Scientist: What is the target?

Colleague: It is uL11, a protein of the large ribosomal subunit, from Alphaproteobacteria. The site is a helical stretch and the loop beside it, offering both hydrophobic and acidic side chains.

Scientist: The target sequence is: MAVVSKESKKKVPVKTIRLKIGAGEATPKPPVGPALGQHGLNIQEFCKSFNAKTEHLEKGAPVKVLIDVYADRKFDFRVTKPVASYLLKKAAGVSKGSSSTGKGSPIATLSRAKLEEIASFKIDDMNAYDIASAARTLEGSARSLGIQIKD

The starting binder, a nanobody, is: QVQLQESGGGLVQPGGSLRLSCAASGLLSSYLYMGWFRQAPGKEREFVAMIRLNRGSTDYADSVKGRFTISRDNGKNTVYLQMDSLKPEDTAVYYCAATSRPRKFIYDPSYINSWGQGTQVTVSS

Here is the predicted structure of the unmutated complex.
């Protein structure tokens, strides 16, 4: 009689925590402390590792972090590139969003070459099939921010 | 069209090392990743390693992590695979691969745009 194959021994997370944190700015304060504390995770260990992993980025750049929680109260995490709105605003020279977007005149412009550079930088964090698709998605985001793409 | 040429395969004893090279010729500017797949007799072609062409970030199959190192010569369109601590299980034809697809597609041979002809690596005592 054939023996049924054993199931995989690979670790499966019991929960994945999703947070948005400024690069280099993880602290035990909310939202980090409460989110990790609910699962008995080592908050200080996370903050230290996250800040080290993001030290190459501009301090405060908003990134998404996914924290996989395991049954033994261990965790690992991965960090995305900075969020699209941040990258687009920085490249277009806009420090803050405008509340008057959609009034017909854009608040900034961005070259298509620069848009495609950002797309290449961020594509691995996106659901895009290729650079052209990623750029199309980012162009929509730019227009929502009041940024016009010039060819 | 990118054309890929592998070199550096051969016969080596278990625990030994080999360095594979893949030279790319033609238009590489639209490609995101180059790297290596391998195919043992009777098995499917499987992902080994990839390097991001514009940033140098790397990824490896679990079976080779810590033993293989992929690198790139930015002055040449050449990608290398340093293979250390070789095992009989590493015996395969190694294929250079290049793709214009992002990271989530680099593990699937069907998304590879260009292949090399392959170079045989044999690890036996």
């Amino acid at each position: 009689m054939a023996v049924v194959s054993k199931e995989s021994k690979k670790k499966v997370p019991v929960k994945t925590i999703r947070l948005k944190i400024g690069a280099g700015e993880a602290t035990p304060k909310p939202p980090v402390g409460p989110a990790l504390g609910q699962h008995g995770l080592n908050i200080q260990e996370f903050c230290k590792s996250f800040n080290a992993k993001t030290e190459h980025l501009e301090k405060g750049a908003p990134v998404k972090v996914l924290i996989d929680v395991y049954a033994d109260r261990k965790f690992d995490f991965r960090v995305t590139k900075p969020v699209a709105s941040y990258l687009l605003k920085k490249a277009a020279g806009v420090s803050k969003g405008s509340s008057s977007t959609g009034k017909g005149s854009p608040i900034a412009t961005l070259s298509r070459a620069k848009l495609e550079e950002i797309a290449s930088f961020k594509i691995d964090d996106m659901n895009a099939y290729d650079i052209a698709s990623a750029a199309r998605t980012l162009e929509g985001s730019a227009r929502s921010l009041g940024i016009q793409i010039k060819d | 069209q990118v054309q890929l040429q592998e070199s550096g395969g051969g016969l080596v004893q278990p625990g030994g090392s080999l360095r594979l090279s893949c030279a790319a010729s033609g238009l590489l500017s639209s490609y995101l990743y180059m790297g290596w797949f391998r195919q043992a007799p009777g098995k499917e072609r499987e992902f080994v390693a990839m390097i991001r062409l514009n940033r140098g970030s790397t990824d490896y199959a679990d079976s080779v992590k810590g033993r293989f190192t992929i690198s790139r010569d930015n002055g040449k369109n050449t990608v290398y695979l340093q293979m250390d601590s070789l095992k009989p299980e590493d015996t395969a034809v190694y294929y250079c691969a290049a793709t214009s697809r992002p990271r989530k597609f680099i593990y699937d041979p069907s998304y590879i745009n260009s292949w090399g002809q392959g170079t045989q690596v044999t690890v036996s005592s």

How do they meet?

Colleague: All structures and outcomes here are computed predictions, and none has been checked by experiment. Numbering runs sequentially along each chain, with no antibody scheme. The binder's CDR1 touches target Ile123, Asp124 and Ile131, its CDR2 reaches Ser120 and Asp124, and its CDR3 lies along Ile123, Asp124, Asn127 and Tyr129.

Scientist: Each step is compared with the best design so far. What does R101L in CDR3 do?

Colleague: It makes a far poorer predicted binder. The binder's Arg101 rests against target Tyr129, and with leucine the model finds no reliable binding arrangement. Hydrophobicity alone apparently cannot replace arginine's reach and charge.

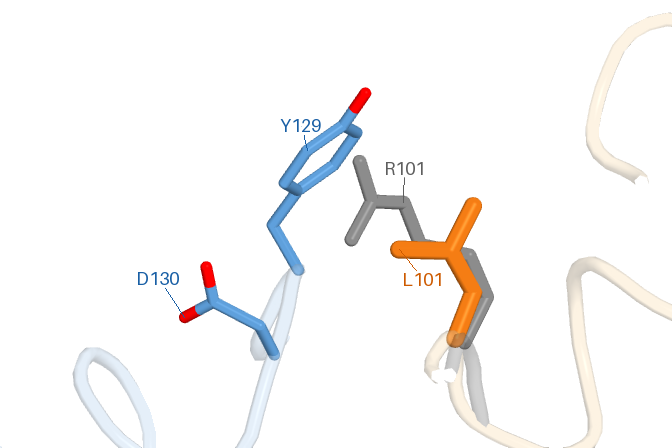
R101L beside target Tyr129 and Asp130, with the old side chain gray, the new one orange and target residues blue. Here and below, any dashes link polar atoms that lie close in one sampled model; the text follows the consensus of the predictions, so the two can differ.

Scientist: And K104G, in the same loop?

Colleague: That is also a much poorer predicted binder. The binder's Lys104 hydrogen bonds to target Asn127, whereas the glycine variant has no dependable placement. Glycine removes the donor and may also loosen the loop.

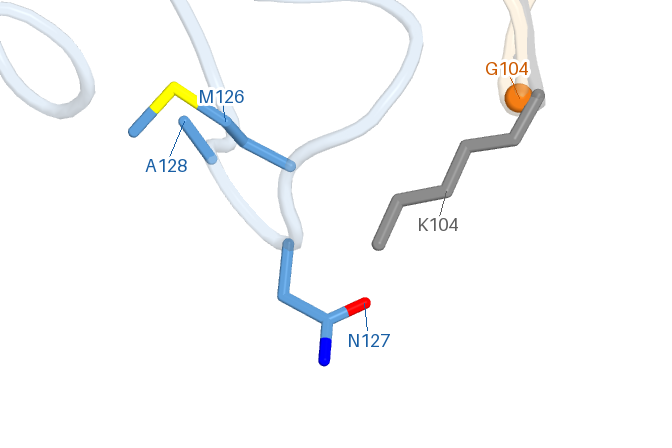
K104G near target Met126, Asn127 and Ala128.

Scientist: What about F105I next door?

Colleague: The result is a far poorer predicted binder. The binder's Phe105 lies against target Tyr129, and with isoleucine the docking becomes uncertain. A branched side chain probably cannot reproduce the fit between aromatic rings.

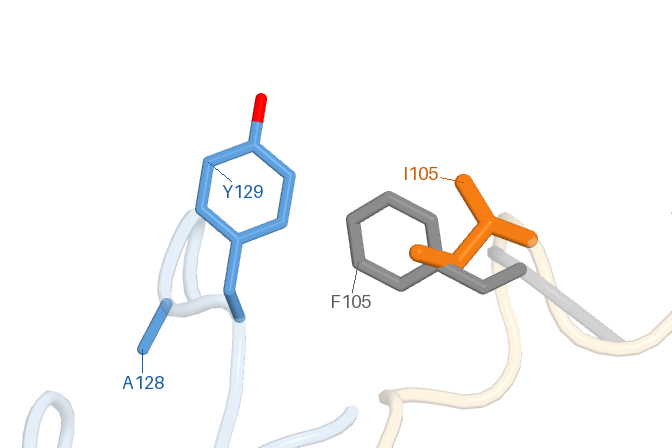
F105I with target Ala128 and Tyr129.

Scientist: How does Y107F, further along CDR3, fare?

Colleague: It gives a poorer predicted binder. The binder's Tyr107 has no lasting contact with the target, yet removing its hydroxyl leaves the complex poorly defined. The contacts don't explain this, and the starting design stays.

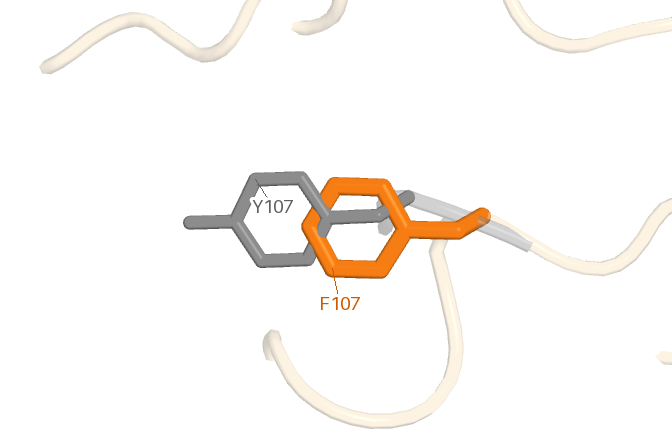
Y107F, with no target residue close enough to draw.

Scientist: What happens with K104R?

Colleague: This is a better predicted binder. Where lysine hydrogen bonded to target Asn127, arginine lies against that residue and bonds to the backbone of Met126, Asn127 and Ala128. Its broad guanidinium group seems well suited to the carbonyls of this loop. The binder's Pro102 also gains contact with target Asp124. K104R is carried forward.

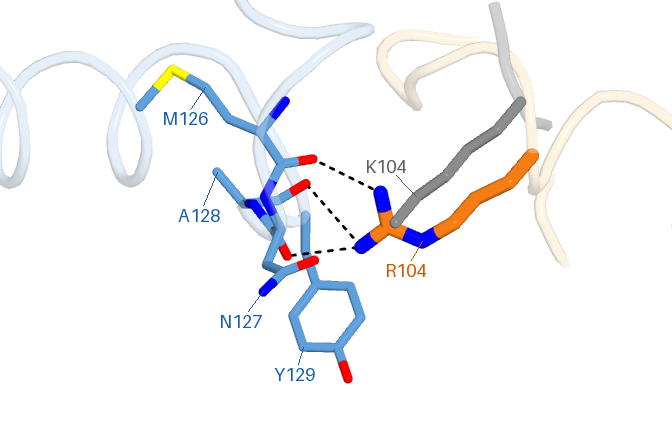
K104R alongside target Met126, Asn127, Ala128 and Tyr129.

Scientist: With Arg104 in place, what does Y107F do?

Colleague: Again it yields a poorer predicted binder, so tyrosine stays. Neither ring makes a persistent contact with the target. The hydroxyl might help shape the nanobody's own loop, but that is a guess.

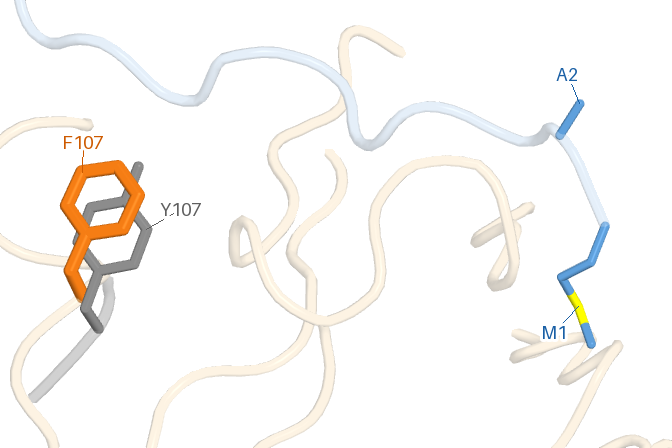
Y107F with target Met1 and Ala2.

Scientist: And S100I, also in CDR3?

Colleague: Isoleucine makes it a better predicted binder. Both side chains only graze target Tyr129 and Asp130, and the new contacts appear elsewhere. The binder's Arg101 gains a salt bridge to target Asp130, its Tyr33 settles against Asp124, and its Arg52 adds a hydrogen bond to the Ser120 side chain. Isoleucine may steady the loop and so position its neighbors. The best design so far is now K104R/S100I.

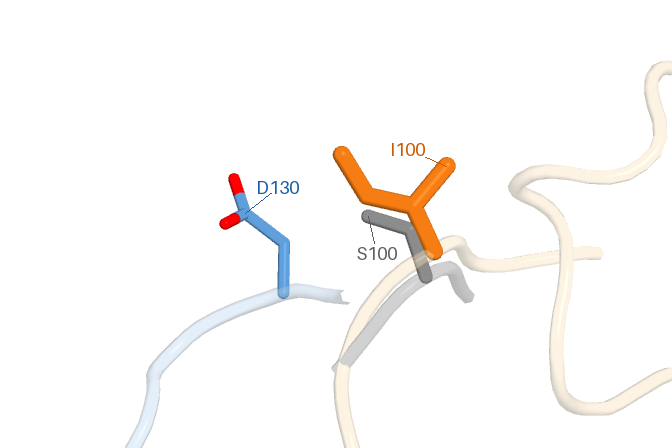
S100I near target Asp130.

Scientist: What comes of R101K?

Colleague: A far poorer predicted binder, although the charge is unchanged. The binder's Arg101 now bonds to the backbone of target Tyr129 and pairs with Asp130, while lysine merely brushes Tyr129. The bond from binder Arg52 to the Ser120 side chain goes too. The guanidinium's shape seems necessary to hold backbone and carboxylate together.

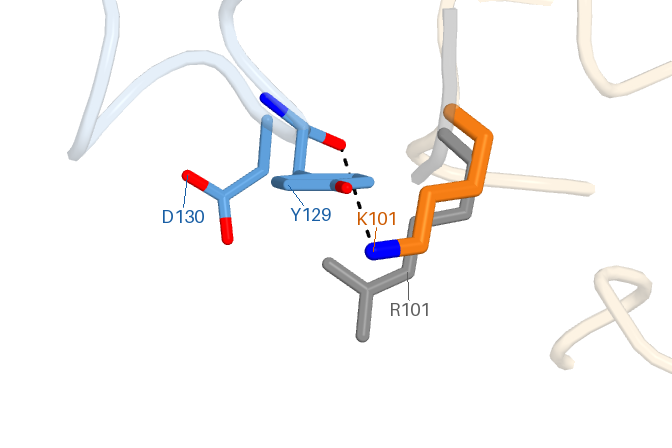
R101K next to target Tyr129 and Asp130.

Scientist: Over in CDR1, how about L32F?

Colleague: That variant is a much poorer predicted binder. The binder's Leu32 nestles against target Ile123 and Ile131, and with phenylalanine no convincing complex emerges. The rigid ring may be too bulky for this hydrophobic patch.

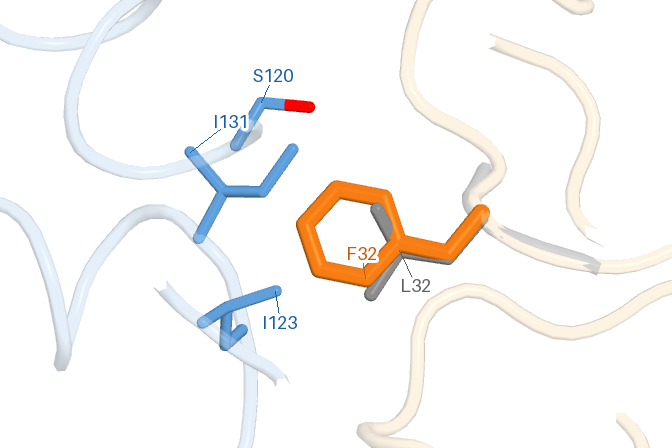
L32F with target Ser120, Ile123 and Ile131.

Scientist: And S30I nearby?

Colleague: It comes out as a poorer predicted binder. At this binder position, serine and isoleucine alike only skim target Ile131. The extra hydrophobic surface gains no real packing, though the contacts don't show why it hurts.

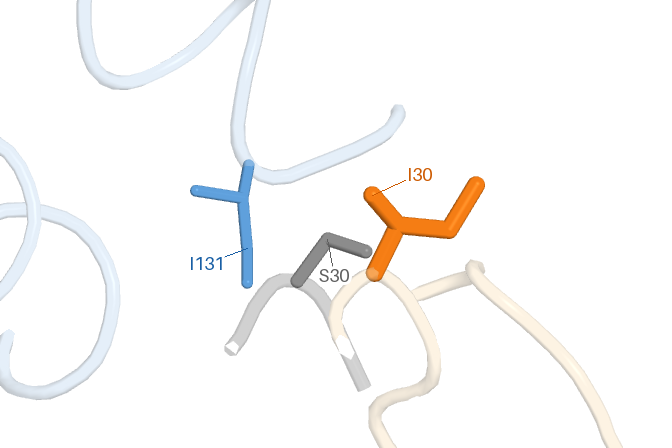
S30I near target Ile131.

Scientist: Back in CDR3, what does R104F give?

Colleague: It gives a far poorer predicted binder. The binder's Arg104 bonds to the target backbone from Met126 to Ala128, and the phenylalanine variant cannot be placed with confidence. Like glycine, phenylalanine has no side-chain donor, which suggests that hydrogen bonding matters more here than bulk.

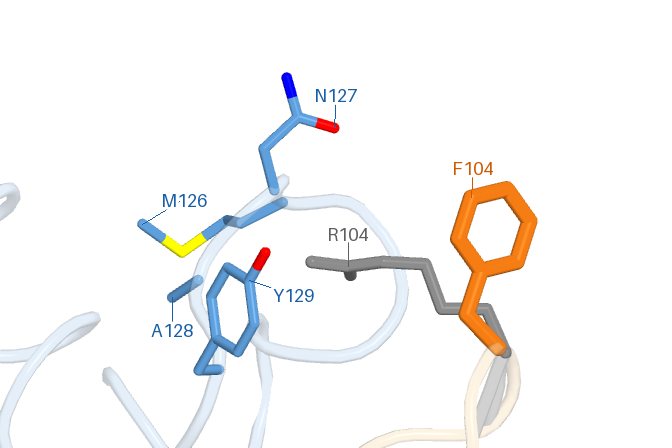
R104F beside target Met126, Asn127, Ala128 and Tyr129.

Scientist: What is the effect of P102F?

Colleague: The design becomes a much poorer predicted binder. The binder's Pro102 fits against target Ile123, Asp124 and Tyr129, while phenylalanine leaves the binding mode unresolved. The swap adds bulk and frees a constrained backbone, and either could be responsible.

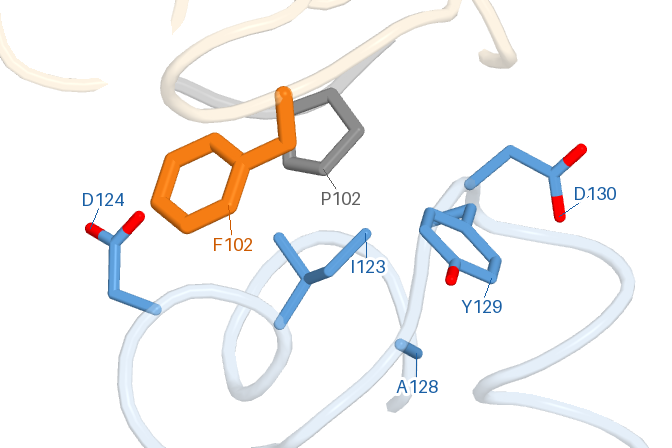
P102F among target Ile123, Asp124, Ala128, Tyr129 and Asp130.

Scientist: And R101W?

Colleague: Tryptophan there makes a far poorer predicted binder. Arginine's links to the target Tyr129 backbone and Asp130 give way to an uncertain docking. Leucine, lysine and tryptophan all fall well short, so this binder position appears to need arginine's charge and geometry together.

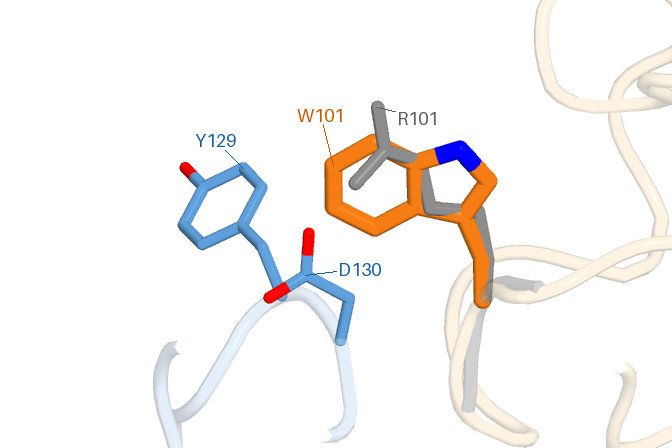
R101W with target Tyr129 and Asp130.

Scientist: How does L32T turn out?

Colleague: It is a far poorer predicted binder. Leucine's contact with target Ile123 and Ile131 is replaced by no trustworthy arrangement at all. Threonine is shorter and more polar. Taken with phenylalanine, it suggests that the patch prefers a medium-sized aliphatic side chain.

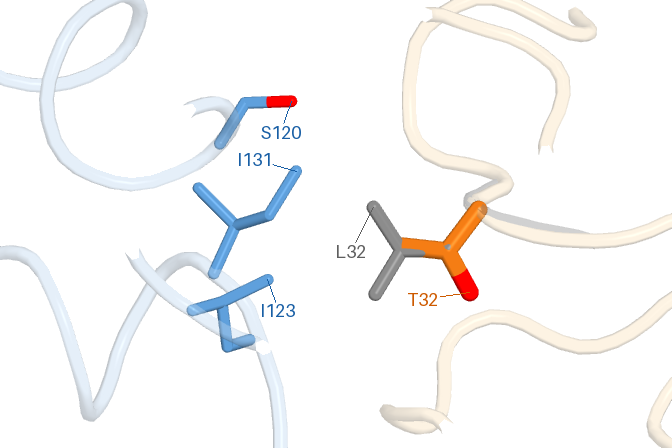
L32T near target Ser120, Ile123 and Ile131.

Scientist: What about R103W in CDR3?

Colleague: That produces a poorer predicted binder. Both residues lie against target Asp124 and hydrogen bond to it through their own backbone, and tryptophan adds a bond to the Asp124 backbone. However, binder Tyr33 stops packing against Asp124, and Arg52 loses its bond to the Ser120 side chain. Disturbed neighbors, or the loss of positive charge near an aspartate, may outweigh the gain.

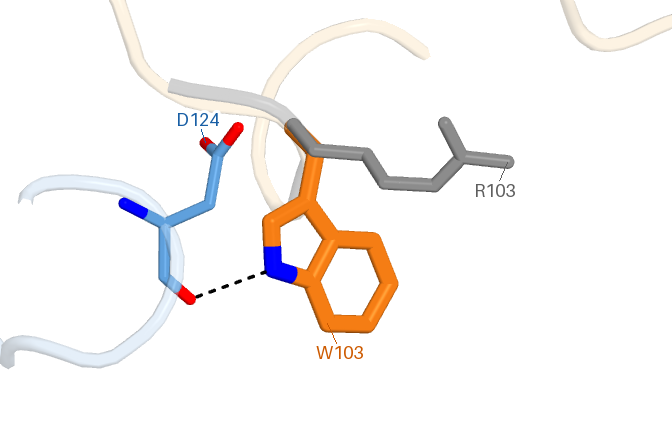
R103W beside target Asp124.

Scientist: In CDR2, what does R55A do?

Colleague: It is about as good a predicted binder as the best design so far, and is not carried forward. The binder's Arg55 leans on target Phe121, which alanine cannot reach, and Arg52 again loses its bond to the Ser120 side chain. In the starting design Arg55 sits near the like charge of target Lys81, so relief from repulsion might offset these losses.

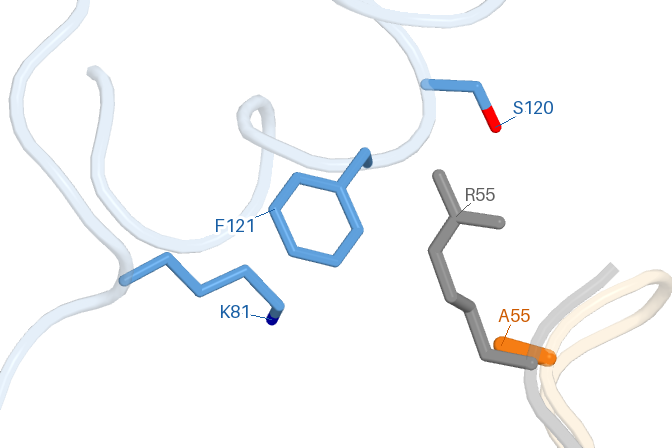
R55A with target Lys81, Ser120 and Phe121.

Scientist: And I100D in CDR3?

Colleague: Aspartate makes for a far poorer predicted binder. Isoleucine's light touch on target Tyr129 and Asp130 disappears, as does the bond from binder Arg52 to the Ser120 side chain. A negative charge near Asp130 is probably repelled, and any support that isoleucine gives the loop would be lost.

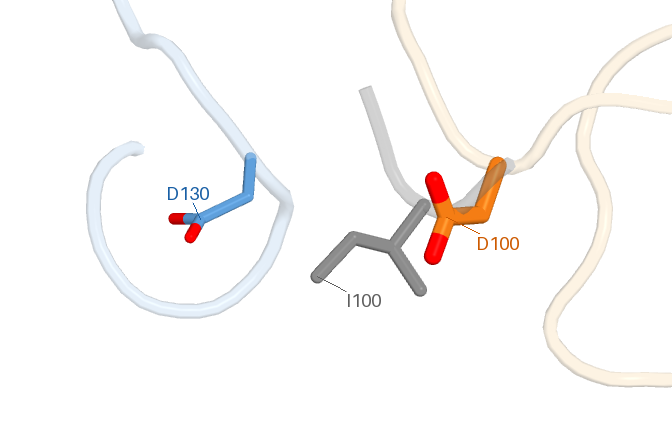
I100D near target Asp130.

Scientist: What happens with R55Y?

Colleague: It is a better predicted binder, and the swap is kept. Like arginine, tyrosine at this binder position rests against target Phe121, but it brings an aromatic ring and no positive charge near Lys81. Since alanine also removes the charge without a gain, the ring's packing probably contributes.

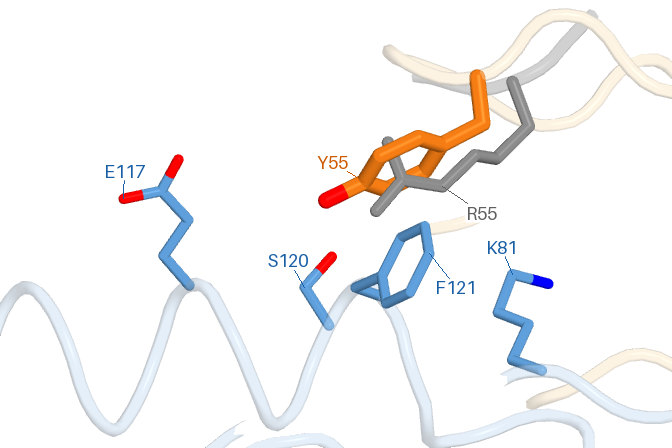
R55Y alongside target Lys81, Glu117, Ser120 and Phe121.

Scientist: Which design is best overall?

Colleague: The one carrying R55Y/S100I/K104R. It is a far better predicted binder than the start, though confidence in its modelled interface is only moderate. Its sequence is: QVQLQESGGGLVQPGGSLRLSCAASGLLSSYLYMGWFRQAPGKEREFVAMIRLNYGSTDYADSVKGRFTISRDNGKNTVYLQMDSLKPEDTAVYYCAATIRPRRFIYDPSYINSWGQGTQVTVSS

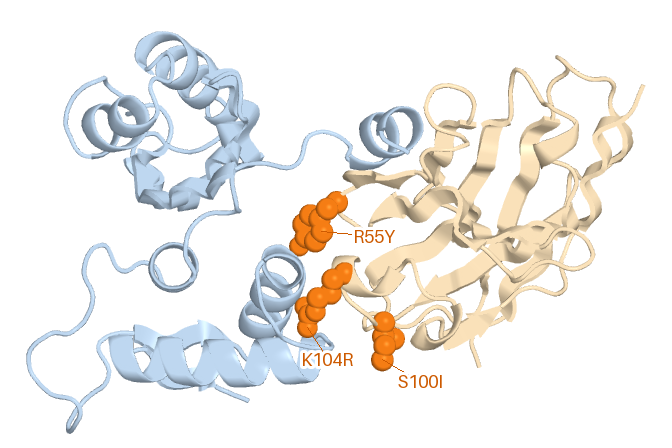
The final complex, with the target pale blue, the binder pale orange and the side chains that differ from the start as orange spheres.

Scientist: So what does this target want from a binder?

Colleague: The predictions favor a CDR3 that follows the target loop closely. That means arginine at binder position 101 for the Tyr129 backbone and Asp130, and at 104 for the backbone from Met126 to Ala128, with lysine falling short in both places. They also favor compact Pro102 against target Ile123 and Tyr129, Arg103 against Asp124, and aromatic Phe105 against Tyr129.

Outside CDR3, they favor the binder's aliphatic Leu32 on target Ile123 and Ile131, and its aromatic Tyr55 on Phe121. Binder Tyr33 and Arg52 hydrogen bond to Asp124 and Ser120 respectively, though no swap tests them. Ile100 and Tyr107 are preferred despite little or no direct contact.

The predictions argue against a negative charge at binder position 100, large rings at 32 or anywhere from 101 to 104, a small polar residue at 32, glycine at 104 and isoleucine at 30. They favor hydrophobic side chains matched in shape to the target's nonpolar patches, and arginines where it offers carbonyls and carboxylates.